User: How does this minibinder sit on its target, pyruvate synthase subunit PorD?

Target: MAFNGGVVSEPGSTRRNKTGSWRTFKPILDKEKCNDCDNCIMFCPEGVINKEHDINYDFCKGCGICAEECPVEAIKMIRE

Starting design: GPEEEEELFRLVRRRAELIFRSFRRLARKRGEKIRSARVRVFFPSGRVRSFTLSSDERFPLPHFDPSFKIRFHFHLENGTLVLHAHFVQ

Co-folded model of the target and the binder:
Amino acid sequence: MAFNGGVVSEPGSTRRNKTGSWRTFKPILDKEKCNDCDNCIMFCPEGVINKEHDINYDFCKGCGICAEECPVEAIKMIRE
Amino acid sequence: GPEEEEELFRLVRRRAELIFRSFRRLARKRGEKIRSARVRVFFPSGRVRSFTLSSDERFPLPHFDPSFKIRFHFHLENGTLVLHAHFVQ
Repeated sequence: MAFNGGVVSEPGSTRRNKTGSWRTFKPILDKEKCNDCDNCIMFCPEGVINKEHDINYDFCKGCGICAEECPVEAIKMIRE
Repeated sequence: GPEEEEELFRLVRRRAELIFRSFRRLARKRGEKIRSARVRVFFPSGRVRSFTLSSDERFPLPHFDPSFKIRFHFHLENGTLVLHAHFVQ
């Protein structure tokens, strides 16, 4: 029995399984701390951060690169 | 042309090295290890090229060129970072 266009969407889902804890965190960006360097925009692999520094959480995988590369620590990863 | 495609390839590689370094740093902080990256580049011409990055390699601090819009789709496979790079408008 197959669901959701993949072979199996529930048991053993590859990229969305608990093989990495990163997908349970989301970035929170504090615009008051932001210095407009745009590292987070440039480094985001999936391109989910716009020029206004809004994060599209519908497509964010929670990898944490934006927080790691922010020089002023304006981005914190929070457990969802 | 081939000269333009080679320059685009170099830009993707430099960007991928940066992303790989960041993922490795993050993984290490979480007690995990990413040993390699497998990168596939989809050019506007329809041509596809691939390369790998290894944790055994030392990368110079890359020069970042923001003038190209390169989007990566990533996932992790048993300690390997898989990147598929596309050029966007």

Model: Every structure and outcome here is a computed prediction, with no binding experiment behind it. The binder mainly uses its first helix and third strand. On the helix, R15 hydrogen-bonds to the backbone of target M42, while L18, I19, F23 and L26 cover a largely nonpolar patch made of target F43, P45, C63, G64 and I65. Binder S22, R25 and K29 meet the target's acidic E68 and E69. The strand, from R71 to F74, runs along target P45 and E46.

User: What happens with R to M at position 71 together with F to T at position 74?

Model: Binder R71 rests against target E46. F74 touches target P45, E46, K61 and C63, with backbone hydrogen bonds to E46 and K61. The pair is expected to hurt, and the design has no reliable placement on the target. Losing a large ring and a positive charge near a glutamate could both matter, but their effects can't be separated. The start remains the working design.

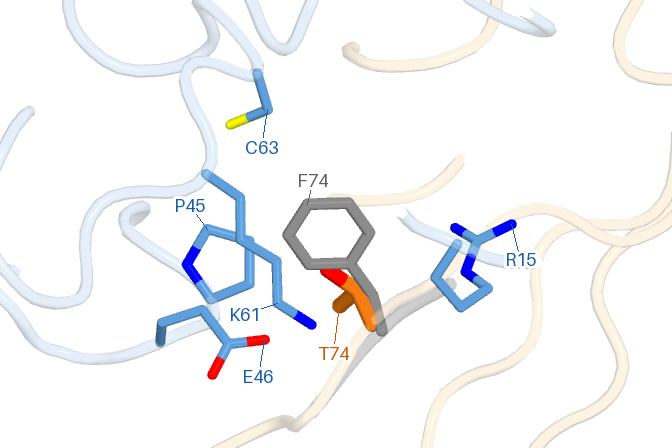
F to T at position 74, overlaid on the earlier pose near target P45, E46, K61 and C63, with the old side chain gray, the new one orange and the target blue. In every panel, a dashed line is a polar contact in that particular model; some don't hold up in repeat predictions, and the text doesn't count them.

User: How about H to R at position 75?

Model: Binder H75, on the third strand, has no lasting contact with the target. The prediction is essentially unchanged. Arginine finds no steady partner either, so the working design keeps histidine.

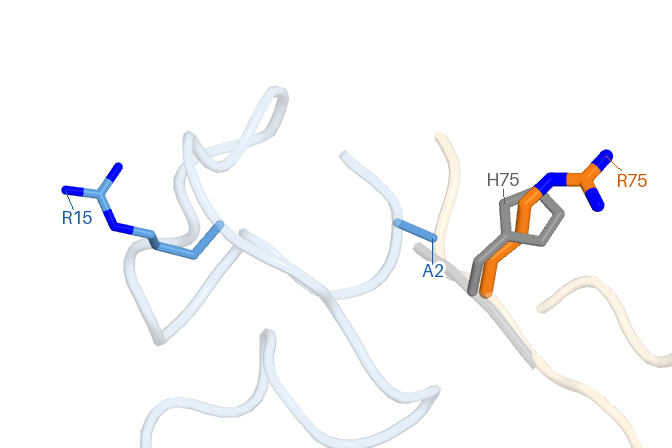
H to R at position 75, with target A2 and R15.

User: And H to F at position 75?

Model: Replacing that same unengaged histidine is again expected to make little difference. The nonpolar ring makes no lasting contact, suggesting that this side chain contributes little in the current pose. It isn't kept.

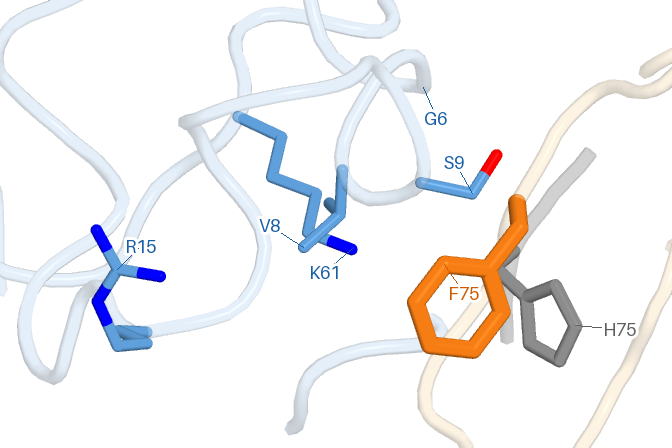
H to F at position 75, with target V8, S9 and K61.

User: What does R to L at position 15 do?

Model: Binder R15 is the helix residue bonded to the backbone of target M42. This mutation is expected to hurt, leaving the binder without a dependable pose. Leucine's side chain can't donate a hydrogen bond, so the helix probably loses an anchor. Arginine stays.

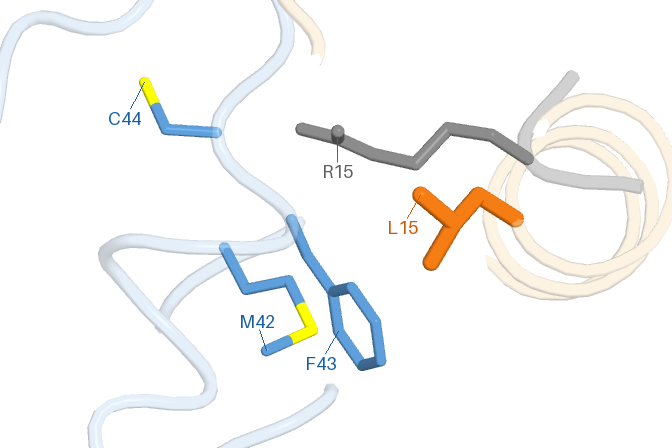
R to L at position 15, with target M42, F43 and C44.

User: What about F to H at position 68?

Model: Binder F68 lies in a loop and doesn't consistently reach the target. No real change is predicted. Histidine also stays out of the interface, and the start is still the working design.

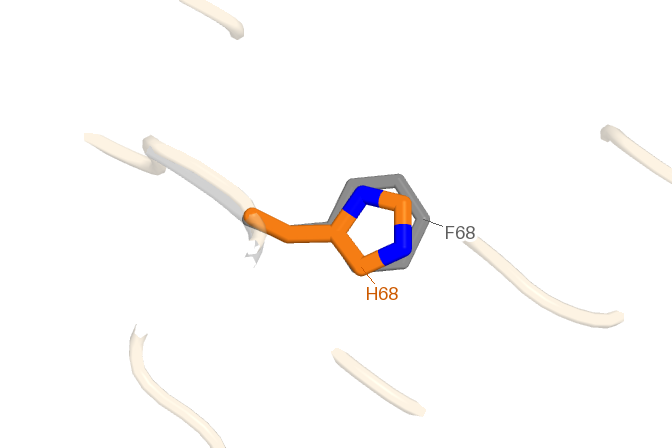
F to H at position 68, with the old binder overlaid on the new pose and no target residue near enough to draw.

User: How does L to F at position 76 fare?

Model: Binder L76, on the third strand, has no stable target contact. Phenylalanine is expected to help. The pose shifts, and the ring meets F3 and N4 near the target's N-terminus. Its broad face probably extends the interface by pairing with another aromatic side chain. This becomes the working design.

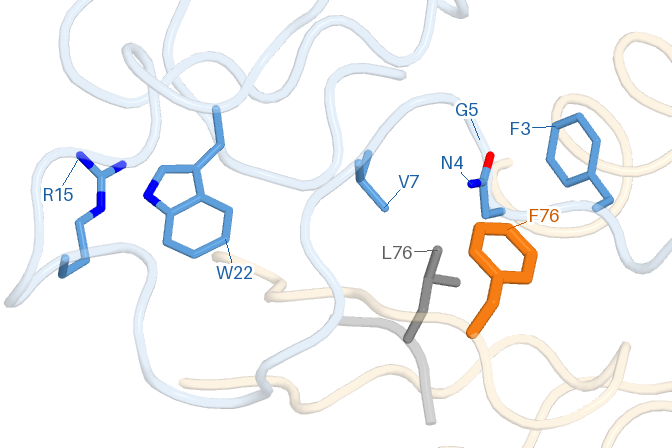
L to F at position 76, with target F3, N4, V7 and W22.

User: What comes of I to Q at position 19?

Model: Binder I19 sits on the helix against target P45. The mutation is expected to help, and it joins F76 in the working design. Glutamine still touches P45 and adds a hydrogen bond to the backbone of target F43, so its amide plausibly satisfies a polar group that isoleucine cannot.

The pose also moves, which may contribute. Binder R30 now bonds to the backbone of target C63, and binder E32 touches target A2. Meanwhile, binder S22 stops packing against target I65 and E69, and binder F72 loses its backbone hydrogen bond with target P45.

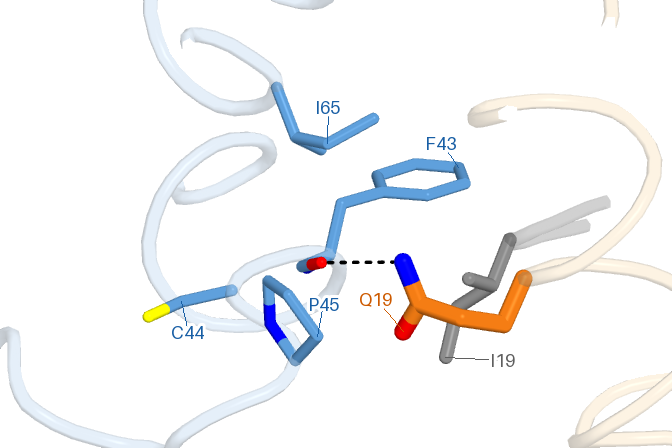
I to Q at position 19, with target F43, C44, P45 and I65.

User: What about F to V at position 72?

Model: The ring of binder F72 lies against target P45. Valine is expected to hurt badly. It only grazes target P45 and E46, probably because it is too short to cover the proline. The working design retains F72.

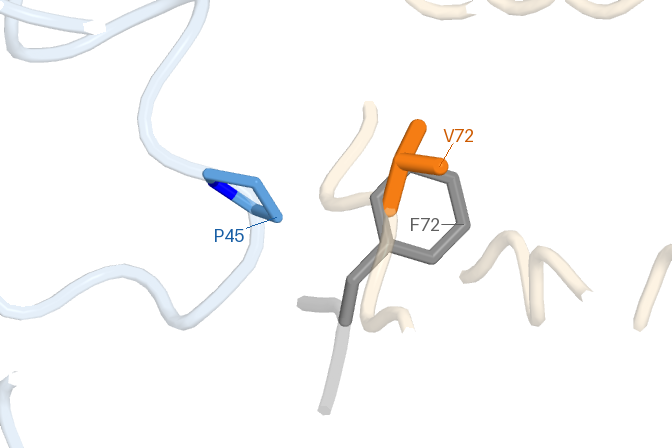
F to V at position 72, with target P45.

User: Suppose L to I at position 26 comes with N to L at position 78?

Model: Binder L26 now contacts target F3, G64, I65 and E68, while loop residue N78 has no steady partner. Together the mutations are expected to hurt, so neither is kept. I26 no longer reaches F3, and L78 stays unengaged.

In the shifted pose, binder R15 gains contact with target F43, and binder S22 with target I65. However, binder F23 loses target F3, K29 loses its packing against target E68, and R30 loses its bond to target C63. Isoleucine's different branching may unsettle the helix's fit, though position 78 could share the blame.

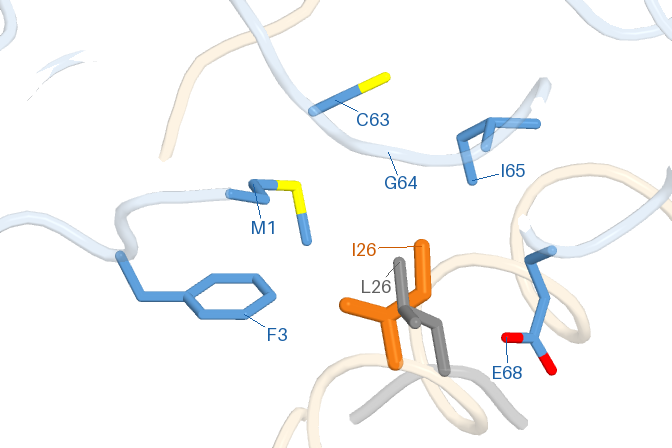
L to I at position 26, with target F3, G64, I65 and E68.

User: What if the next design has F to L at position 76?

Model: Binder F76 currently leans on target F3. Going back to leucine is expected to hurt. It touches target M1 and F3, but the pose shifts and binder E32 loses a hydrogen bond to the backbone of F3. New contacts from binder S22 to target I65 and binder R71 to target E46 evidently don't compensate. The ring seems better at holding the target's N-terminus, and it stays.

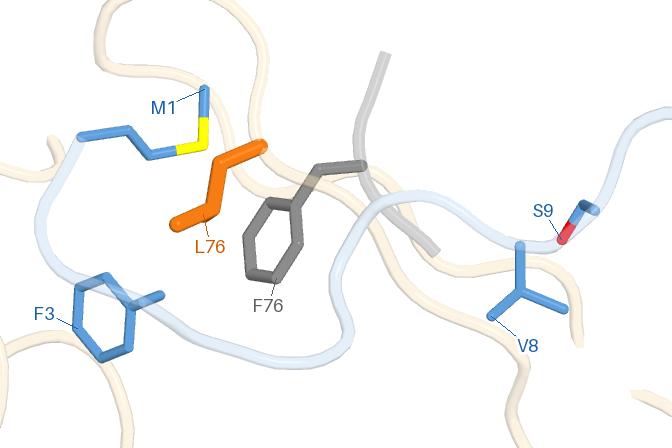
F to L at position 76, with target M1, F3, V8 and S9.

User: And F to L at position 74?

Model: Binder F74 still nestles among target P45, E46, K61 and C63. This design is expected to hurt binding severely, and no trustworthy pose emerges. Leucine is hydrophobic too, so the site probably needs the ring's size or flat shape. It isn't carried forward.

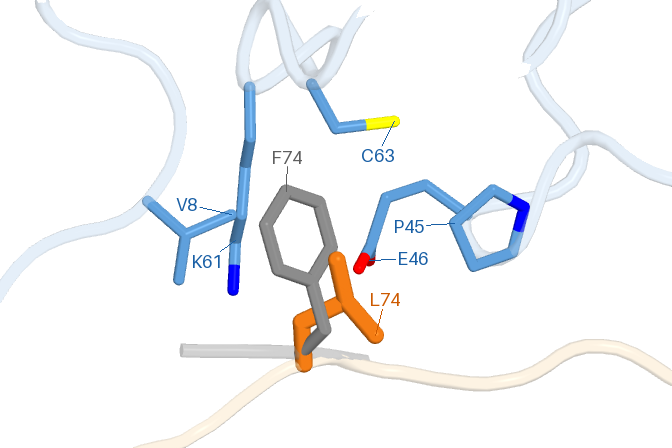
F to L at position 74, with target V8, P45, E46, K61 and C63.

User: How does F to M at position 74 compare with the working design?

Model: It removes the same ring from the same site, and it is expected to hurt. Methionine preserves the backbone bonds to target E46 and K61, but packs only against P45. Binder R71 regains target E46 and F72 regains its backbone bond with target P45, yet these apparently can't replace the ring's wider coverage. F74 remains.

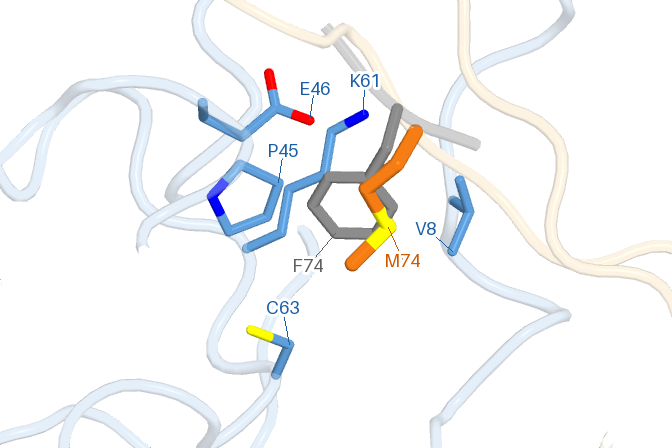
F to M at position 74, with target V8, P45, E46, K61 and C63.

User: What does E to Q at position 32 change?

Model: Binder E32, in a loop, touches target A2 and hydrogen-bonds to the backbone of target F3. The predicted effect is neutral. Glutamine makes the same contacts, suggesting that the negative charge is dispensable. The working design keeps E32.

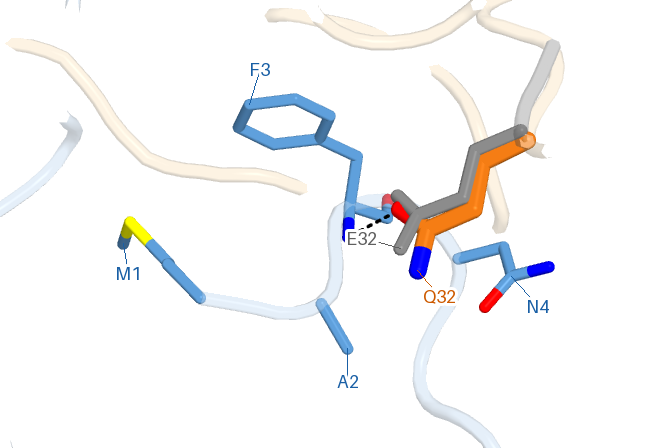
E to Q at position 32, with target M1, A2, F3 and N4.

User: What about F to L at position 72 along with H to E at position 86?

Model: Binder F72 covers target P45, and H86, on the fourth strand, has no regular target contact. The combination is expected to help, and both mutations enter the working design. L72 stays against P45 and restores the backbone hydrogen bond to it, while binder R71 returns to target E46. E86 finds no steady partner.

Leucine may have the reach that valine lacks while letting the strand settle more closely than phenylalanine does. Neither mutation appears alone, though, so the credit belongs to the pair.

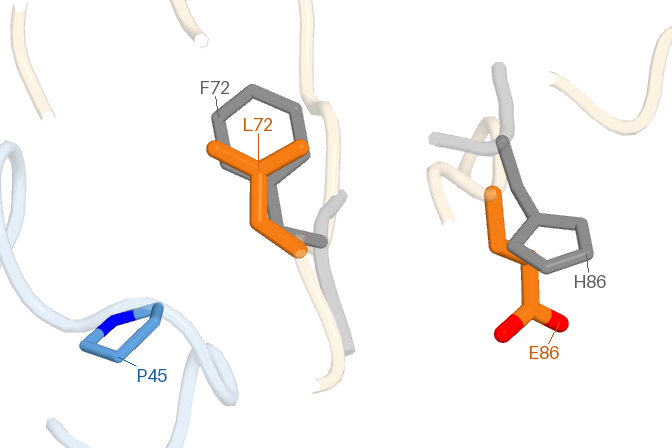
F to L at position 72, from the design that also has H to E at position 86, with target P45.

User: How does R to V at position 15 work out with L to W at position 18?

Model: Binder R15 bonds to the backbone of target M42, and L18 rests on target F43. These mutations are expected to hurt a great deal, and the binder can't be placed with confidence. Valine, like leucine earlier, removes the side-chain hydrogen bond. Tryptophan might also crowd F43, but its own effect is unknown. Both are dropped.

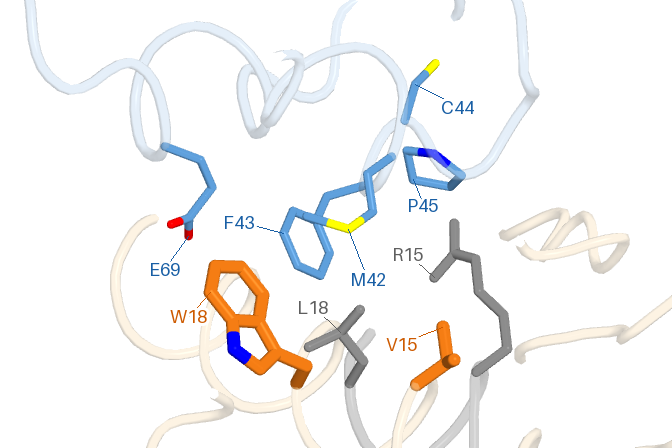
R to V at position 15 and L to W at position 18, with target M42, F43, P45 and E69.

User: What happens with F to I at position 74?

Model: Binder F74 continues to span target P45, E46, K61 and C63. Isoleucine is expected to hurt. It keeps the backbone bonds and touches P45 and C63, but no longer packs against E46 or K61. Like the other replacements, it probably fills the site less completely, so phenylalanine stays.

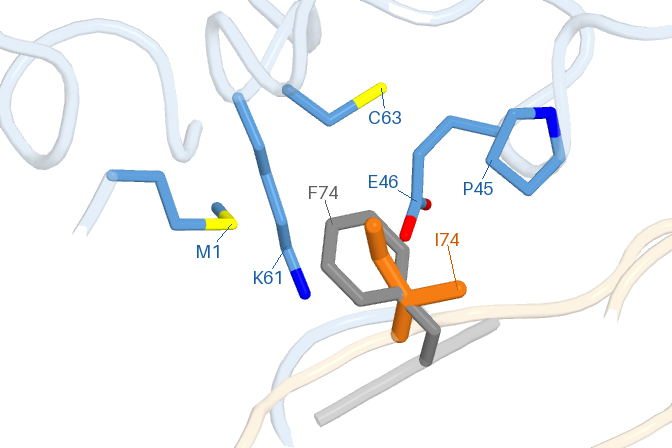
F to I at position 74, with target P45, E46, K61 and C63.

User: And H to L at position 84?

Model: Binder H84, on the fourth strand, touches target P11 in the working design. The mutation is expected to neither help nor hurt. Leucine contacts target V8, S9 and E10 instead, while binder E32 lets go of target A2 and F3. The gains and losses may cancel, and it isn't adopted.

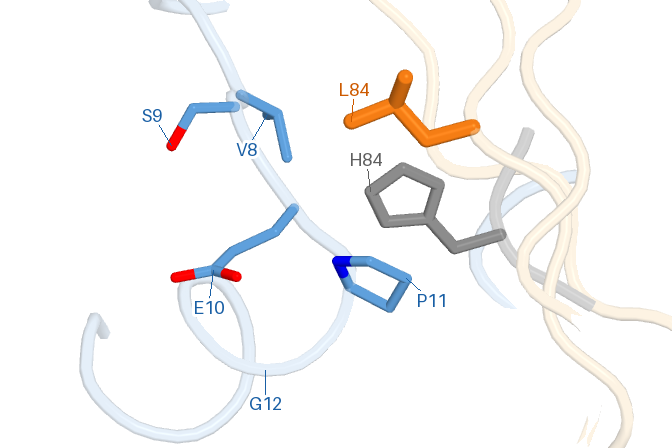
H to L at position 84, with target V8, S9, E10 and P11.

User: What about H to R at position 84?

Model: This replaces the same histidine beside target P11, and predicted binding stays about level. Arginine ends up near the likewise positive target K61. The contacts don't explain why that carries no clear cost. Histidine stays.

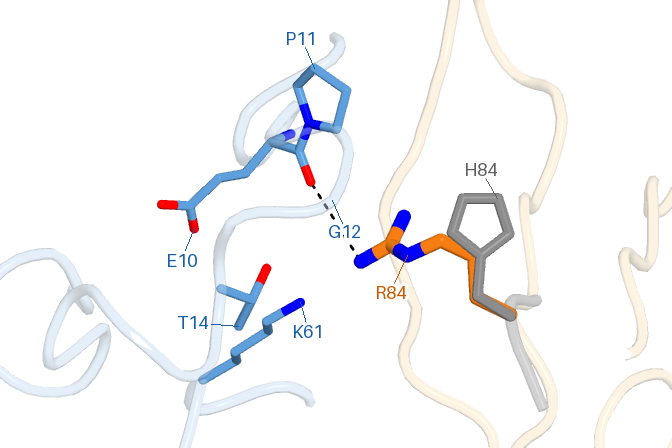
H to R at position 84, with target E10, P11 and K61.

User: Which design comes out best overall?

Model: The best carries I to Q at position 19, F to L at position 72, L to F at position 76 and H to E at position 86. It is predicted to bind far better than the start, with a confidently modelled interface.

Final design: GPEEEEELFRLVRRRAELQFRSFRRLARKRGEKIRSARVRVFFPSGRVRSFTLSSDERFPLPHFDPSFKIRLHFHFENGTLVLHAEFVQ

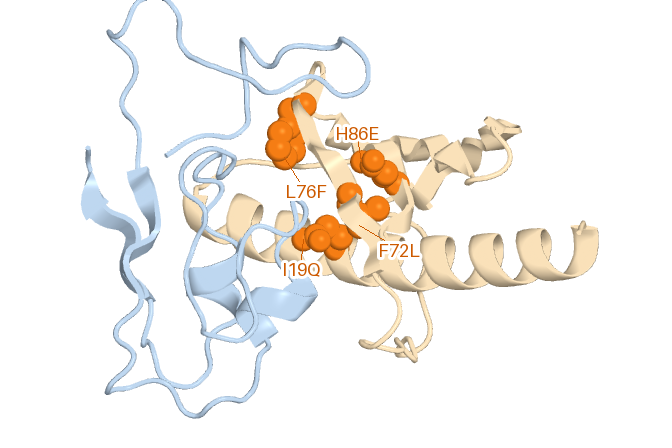
The whole final complex, with the target pale blue, the binder pale orange and the side chains that differ from the start as orange spheres.

User: So what does this target want from a binder?

Model: The predictions favor a helix and strand that together enclose target P45. On the strand, they favor phenylalanine at binder position 74, a nonpolar side chain with leucine's reach at 72, supported here alongside E86, and an aromatic ring at 76 against target F3.

On the helix, they favor arginine at 15 and glutamine at 19, which bond to the backbone of target M42 and F43. Binder L18, F23 and L26 supply nonpolar cover, while R25 and K29 pair with the target's acidic E68 and E69 patch, although none of these is varied alone. Binder positions 32, 68, 75 and 84 tolerate the substitutions tried without gaining from them.

The predictions argue against smaller or nonaromatic residues at 74, valine at 72, leucine at 76 and nonpolar replacements for the arginine at 15.